Scientist: The target is a DUF4364 domain-containing protein from Bacillota, or possibly one domain of it: MNMYYDDVQIRLIILYALSKLKISASEDRLQELLVWSNILDYFTMMDFLLDMQNLGMITTVLIEDKTCYDITVKGSETVTMFEDKIPMSIRERIYDGAMQILDNISRGREIVTDIVPIDMKKYLAKCGIYERGTPLLEINLFAGSRKSAQEIQERFKKGAGELYRIILEKIVE

The starting minibinder is: MNQREAIAVLAFAAMYFPDGREIYLKFLGSKQTEEELVETMKEMIELLKEEIKNSKDEKEKEMAEELKKRLEEILKAHNQ

Co-folded model of the target and the binder:
Amino acid sequence: MNMYYDDVQIRLIILYALSKLKISASEDRLQELLVWSNILDYFTMMDFLLDMQNLGMITTVLIEDKTCYDITVKGSETVTMFEDKIPMSIRERIYDGAMQILDNISRGREIVTDIVPIDMKKYLAKCGIYERGTPLLEINLFAGSRKSAQEIQERFKKGAGELYRIILEKIVE
Amino acid sequence: MNQREAIAVLAFAAMYFPDGREIYLKFLGSKQTEEELVETMKEMIELLKEEIKNSKDEKEKEMAEELKKRLEEILKAHNQ
Repeated sequence: MNMYYDDVQIRLIILYALSKLKISASEDRLQELLVWSNILDYFTMMDFLLDMQNLGMITTVLIEDKTCYDITVKGSETVTMFEDKIPMSIRERIYDGAMQILDNISRGREIVTDIVPIDMKKYLAKCGIYERGTPLLEINLFAGSRKSAQEIQERFKKGAGELYRIILEKIVE
Repeated sequence: MNQREAIAVLAFAAMYFPDGREIYLKFLGSKQTEEELVETMKEMIELLKEEIKNSKDEKEKEMAEELKKRLEEILKAHNQ
């Protein structure tokens, strides 16, 4: 639930995110930027994406069979004019998140997870970060259940960049 | 006239005031000529006047006044 924002602020937040990403953003990229960060909830984001498309603020393009979202000139002008209606701290979080996503894209960075059963009740959570196919980090973590392995995967997806940075800081100078 | 600014203000008004949505969508479905933009701005100004007069929410009244003022200023520049 986005109990901190009214409907207009939610629309401006989405437009601001798209304006800072400066790419055709898939649903997954928008979730990464706005939902995983706890700025918006998923259902709110998806409902307002459709509404904003109907208002001409965003448009869709098909890239490799995925629907991606672009801000229109109308959307860009609107958010530029009214961005001060979004709290400064939220704007900074969106900007920083967008820059991280763009950096990952420019590096060809992917986050991949898998669950591999070892035995009847023993699992490995395989989590990796790759740049253009080159592994930057691969972690295999033992889990006593499939549920535990799934939780490890979800936490890795949400915090992979920060985790990688921490590991580098501790192990590599 | 700064048509991009006018359209941005109209779009924001449409997002903020439900009754403004129909006014804006009518413009989007048109040829979007300067004449149609000016007419849409005038229609939106009348809606905003109603909001200023009738709204019980002070924040809504302040927003309506701000948006109305911006549209009126753009129209003045157009008529000069």

Colleague: All structures and binding changes here are computed, and none is confirmed by measurement.

Scientist: Does M15W help or hurt?

Colleague: It is predicted to hurt. Met15, in the binder's first helix, rests against the target's Arg11. Tryptophan also reaches target Val8, Leu12, Leu15, Met57 and Thr78, but the binder's Ala11 loses Met57. The rigid ring may crowd its neighbours, so touching more need not mean fitting better.

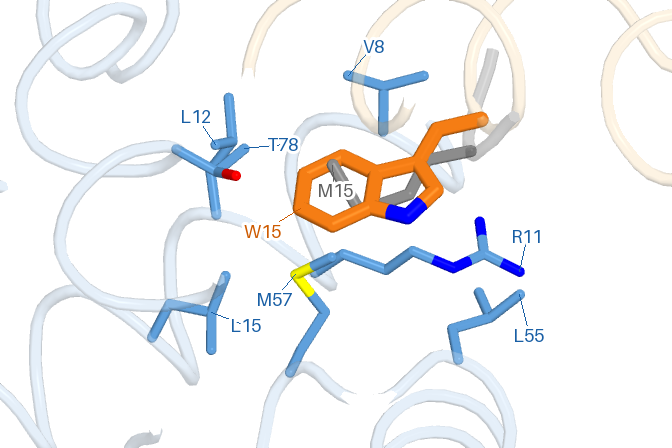
M15W near target Val8, Arg11, Leu12 and Met57, with the old side chain gray, the new one orange and target residues blue. Only one of the repeated predictions is pictured each time, with dashes for its possible hydrogen bonds; only those that persist from model to model count as bonds in the text.

Scientist: How does I7Y alter the interaction?

Colleague: The modelled interaction weakens. Either side chain on this first-helix site lies against target Lys74. With tyrosine, however, the binder's Tyr24 loses both its packing and its backbone hydrogen bond with target Leu55, which may be the cost.

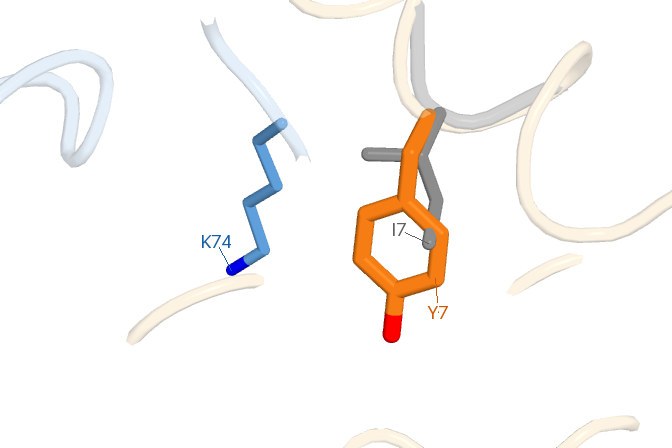
I7Y beside target Lys74.

Scientist: Is R4E with F12I worth synthesizing for tighter binding?

Colleague: No, predicted binding is far worse, with no reliable placement on the target. Originally Arg4 meets target Val73 and Glu77, while Phe12 covers Val8, Leu12 and Phe82. Glutamate could repel Glu77, and isoleucine could underfill that hydrophobic patch, but the effects can't be separated.

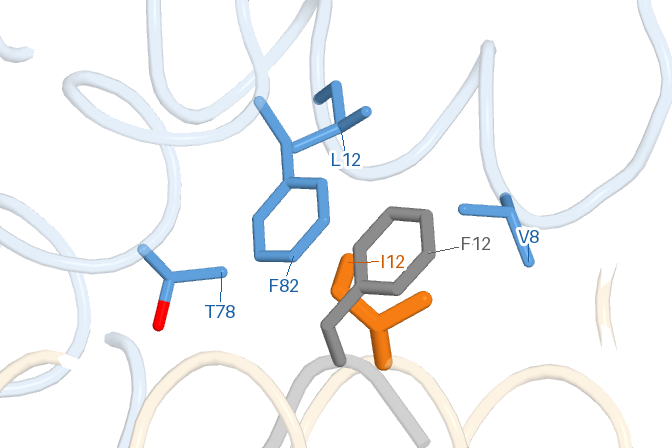
F12I with target Val8, Leu12, Thr78 and Phe82.

Scientist: Does the binder do better with A11F and Q32R?

Colleague: No, it is predicted to do far worse, and the complex is too uncertain to read contacts from. In the incumbent, still the starting design, Ala11 touches target Met57 and the loop residue Gln32 just grazes Lys74. Added bulk or a positive charge near that lysine could be responsible.

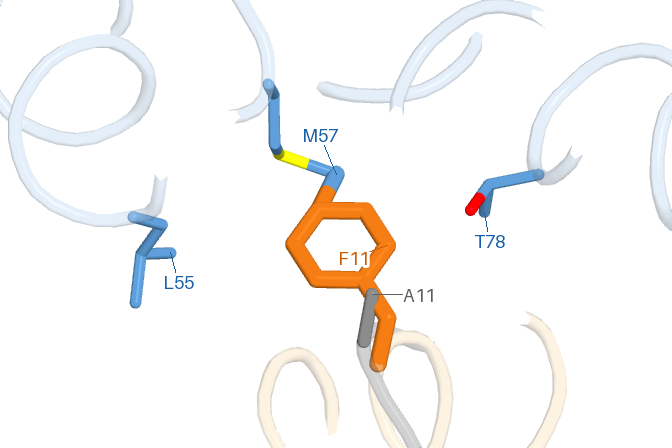
A11F with target Leu55, Met57 and Thr78.

Scientist: Does L67M retain, exceed or fall short of the incumbent's binding?

Colleague: It falls short in the prediction. Leu67, in the binder's fourth helix, leans on target Phe82, whereas methionine finds no lasting contact. Branched leucine probably holds its shape against the ring better than a flexible chain does.

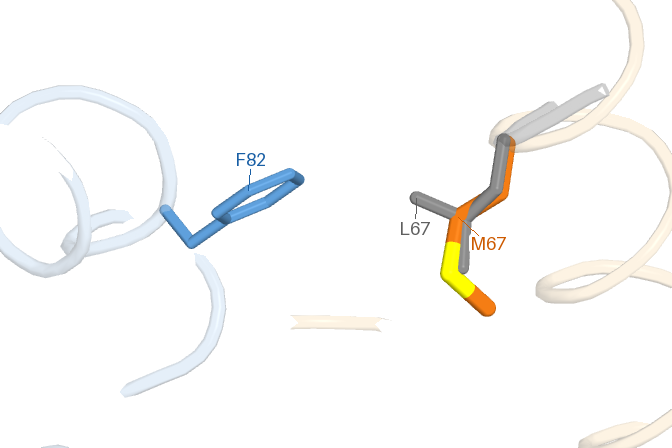
L67M near target Phe82.

Scientist: Does A11Q favour binding or disfavour it?

Colleague: The prediction disfavours it. Glutamine keeps target Met57, reaches Lys74 and hydrogen-bonds to Thr78. The binder's Met15 and Leu25 gain packing too, but its Tyr24 again lets go of target Leu55. The new bond may not repay that loss and the burial of a polar amide.

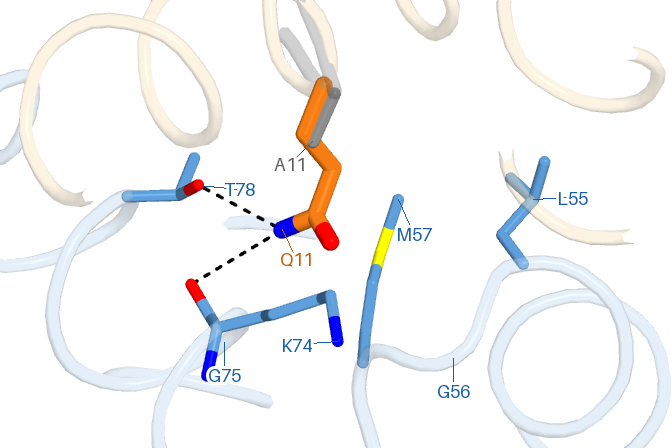
A11Q among target Leu55, Met57, Lys74 and Thr78.

Scientist: Do M15N and E66Q together help or hurt?

Colleague: They hurt predicted binding badly, leaving no dependable docked structure. The swaps replace Met15, which lies against target Arg11, with a short polar residue, and remove the charge behind Glu66's salt bridge to target Lys85. Either or both could matter.

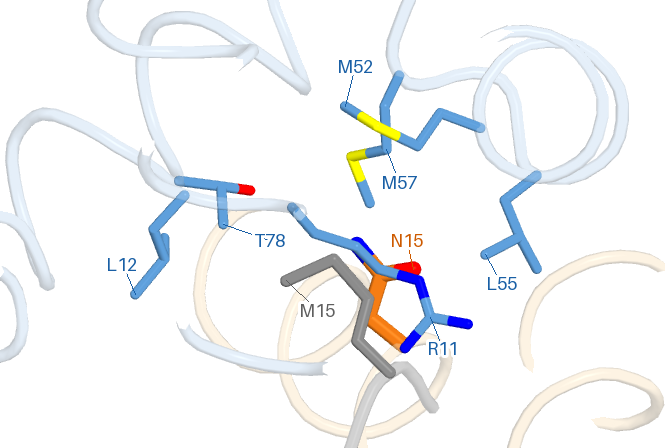
M15N with target Arg11, Leu12, Met52 and Met57.

Scientist: What does F12L do to the interaction?

Colleague: It diminishes the computed interaction. Leucine keeps target Phe82 but misses Val8 and Leu12. The binder's Ala8 gains target Thr78, while its Val9 loses Met81. Spanning this patch seems to take an aromatic ring.

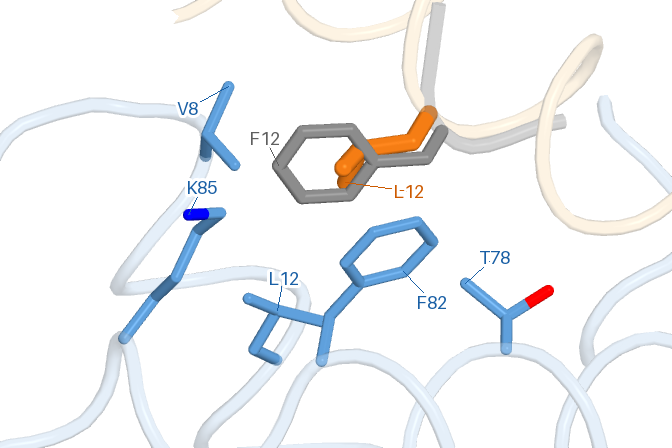
F12L with target Val8, Leu12 and Phe82.

Scientist: Would R70Y be worth making?

Colleague: Likely so: predicted binding improves, and this design becomes the incumbent. Both residues pack from the fourth helix onto target Met81, but an uncharged ring plausibly suits methionine better. The binder's Ala8 also picks up target Thr78, and its Met15 picks up Met52.

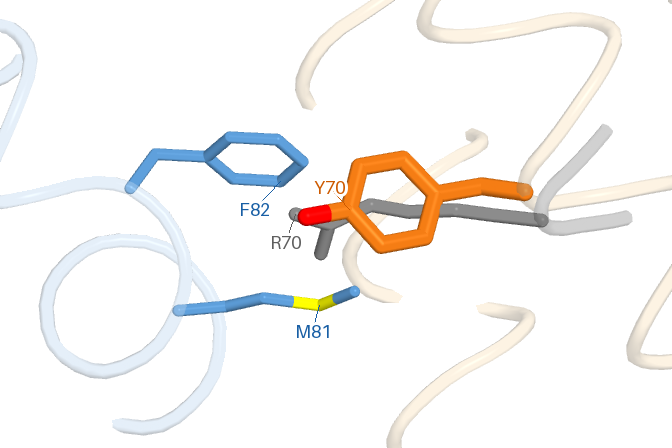
R70Y beside target Met81 and Phe82.

Scientist: Does adding R4L and F12Y give better binding?

Colleague: Yes, according to the prediction, and both carry forward. In the incumbent Arg4 touches target Glu77; leucine touches Val73 too, a natural hydrophobic partner. Tyr12 keeps phenylalanine's hold on target Val8, Leu12 and Phe82, and the binder's Met15 gains Val8. This design alone can't apportion the credit.

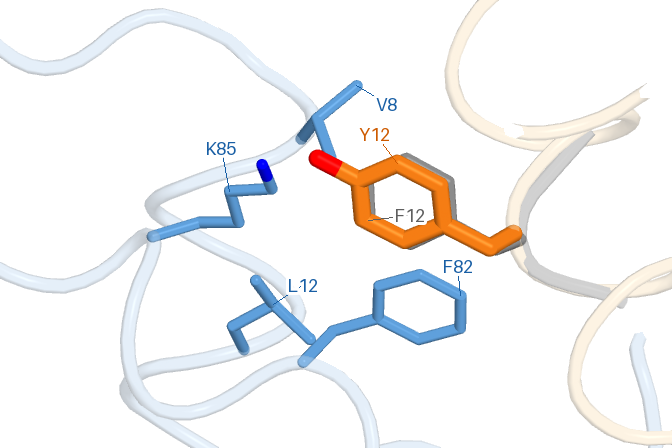
F12Y with target Val8, Leu12, Phe82 and Lys85.

Scientist: How does Y24W with Q32E compare with the incumbent?

Colleague: It exceeds it in computed binding and takes its place. Trp24, in the second helix, keeps the hydrogen bond to target Leu55's backbone, while its packing moves from Leu55 to Met57 and Lys74. Glu32 turns a glancing contact with Lys74 into a salt bridge. Elsewhere, the binder's Ala8 gains target Met81, Met15 loses Val8 and Met57, and Tyr70 loses Phe82. Ring and charge both plausibly suit the lysine, though neither is tested alone.

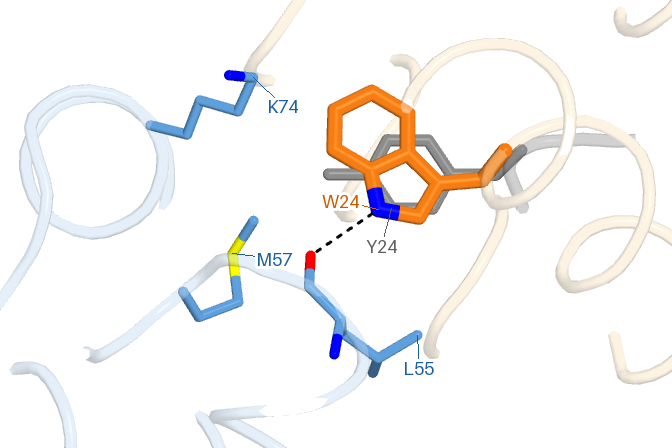
Y24W with target Leu55, Met57 and Lys74.

Scientist: Is I7F favourable or unfavourable?

Colleague: Neither, the prediction suggests, so Ile7 stays. Phenylalanine simply takes over the contact with target Lys74. Tyrosine's earlier penalty may reflect its hydroxyl or the different binder around it; neither ring offers a gain.

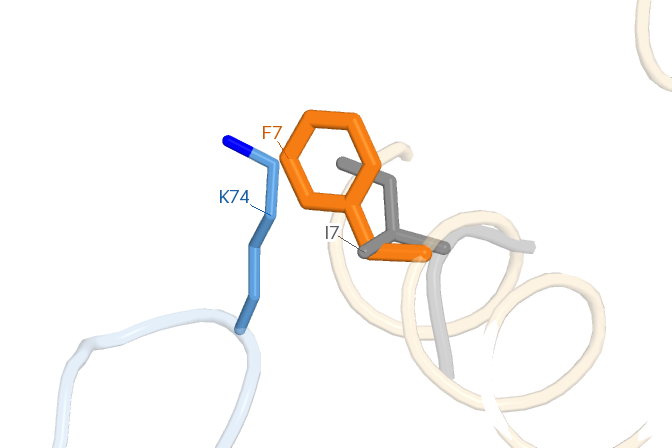
I7F beside target Lys74.

Scientist: Does E46P help or hurt?

Colleague: Neither, as modelled, and Glu46 stays. This third-helix position has no persistent target contact with either residue. Target Lys85 merely trades the binder's Tyr12 for its Met63. Proline can disrupt helices, so this result is no assurance about folding.

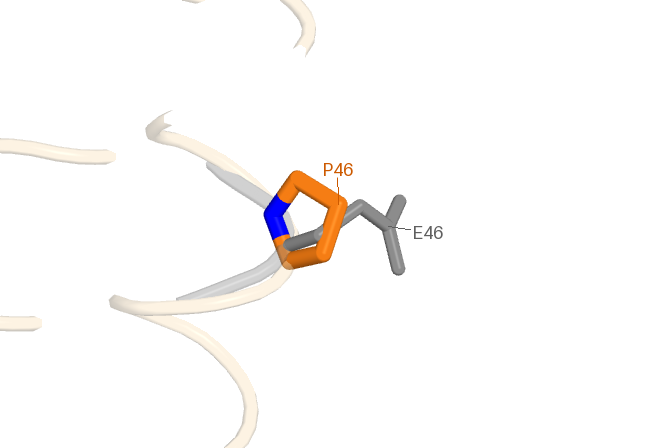
E46P, with no target residue close enough to draw.

Scientist: How does the reversal Y12F change the interaction?

Colleague: Predicted binding is essentially unaltered, and the incumbent keeps Tyr12. Phenylalanine holds target Val8, Phe82 and Lys85, though not Leu12. The hydroxyl looks dispensable, which suggests that R4L supplied the earlier paired gain.

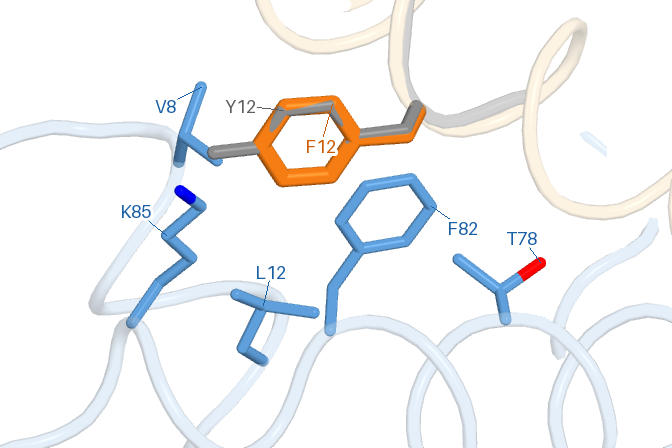
Y12F with target Val8, Leu12, Phe82 and Lys85.

Scientist: Is A11H worth synthesizing?

Colleague: No, it is expected to bind far worse. Histidine keeps target Met57 and adds packing and a hydrogen bond with Thr78, while the binder's Met15 exchanges target Met52 for Val8. Those contacts don't explain so large a drop. As with glutamine, burying polar atoms may be costly.

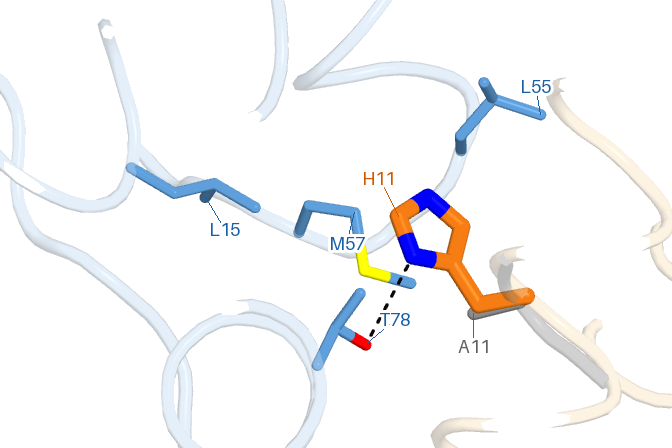
A11H among target Leu15, Leu55, Met57 and Thr78.

Scientist: Does the incumbent bind better with A11F alone?

Colleague: No, about the same by prediction, so Ala11 stays. Phenylalanine extends beyond target Met57 to Arg11, Met52, Leu55 and Thr78. The binder's Met15, Trp24 and Leu25 gain target Leu55, though Met15 loses Met52. Since this ring is tolerated, polarity explains glutamine and histidine better than size does. It also casts suspicion on Q32R in the earlier pair, although the surrounding binder has since changed.

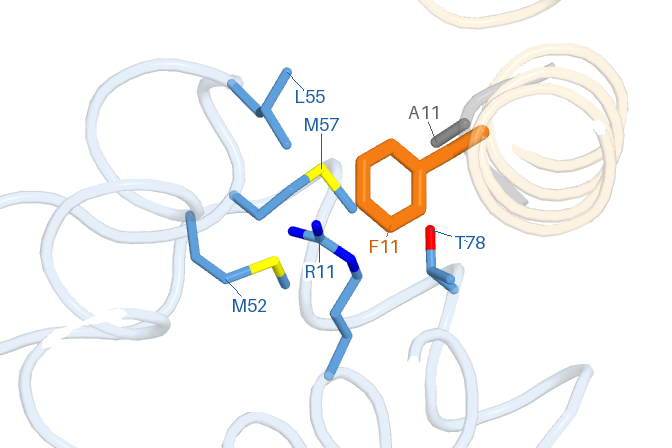
A11F among target Arg11, Met52, Leu55, Met57 and Thr78.

Scientist: Which design is best overall?

Colleague: The one carrying R4L, F12Y, Y24W, Q32E and R70Y. It has a confidently modelled interface and far better predicted binding than the start.

Its sequence is: MNQLEAIAVLAYAAMYFPDGREIWLKFLGSKETEEELVETMKEMIELLKEEIKNSKDEKEKEMAEELKKYLEEILKAHNQ

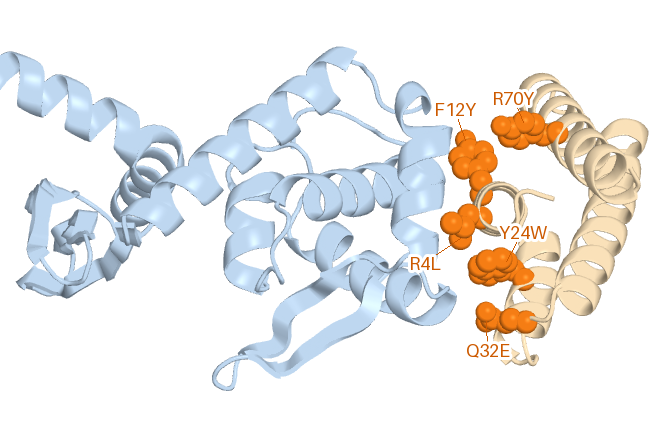
The final complex, with the target pale blue, the binder pale orange and side chains that differ from the start as orange spheres.

Scientist: So what does this target want from a binder?

Colleague: The predictions favour hydrophobic coverage with well-placed charges at the edges. On the binder's first helix, that means leucine at 4 near target Glu77, an aromatic ring at 12 over Val8, Leu12 and Phe82, methionine at 15 against Arg11 and Met52, and a nonpolar residue at 11 by Met57, where alanine suffices. On the fourth helix, they favour Leu67 against target Phe82 and Tyr70 against Met81.

They also favour Trp24 and Glu32 together, securing the target's Leu55 backbone and Lys74. The binder's Glu66 and Arg21 form salt bridges with target Lys85 and Asp51, though Glu66 is never changed alone and Arg21 is never changed at all.

The predictions argue against polar residues at binder position 11, tryptophan at 15, smaller aliphatic residues at 12, methionine at 67 and tyrosine at 7. More tentatively, avoid placing like charges opposite target Lys74 or Glu77. Extra contacts alone are no guide to better predicted binding.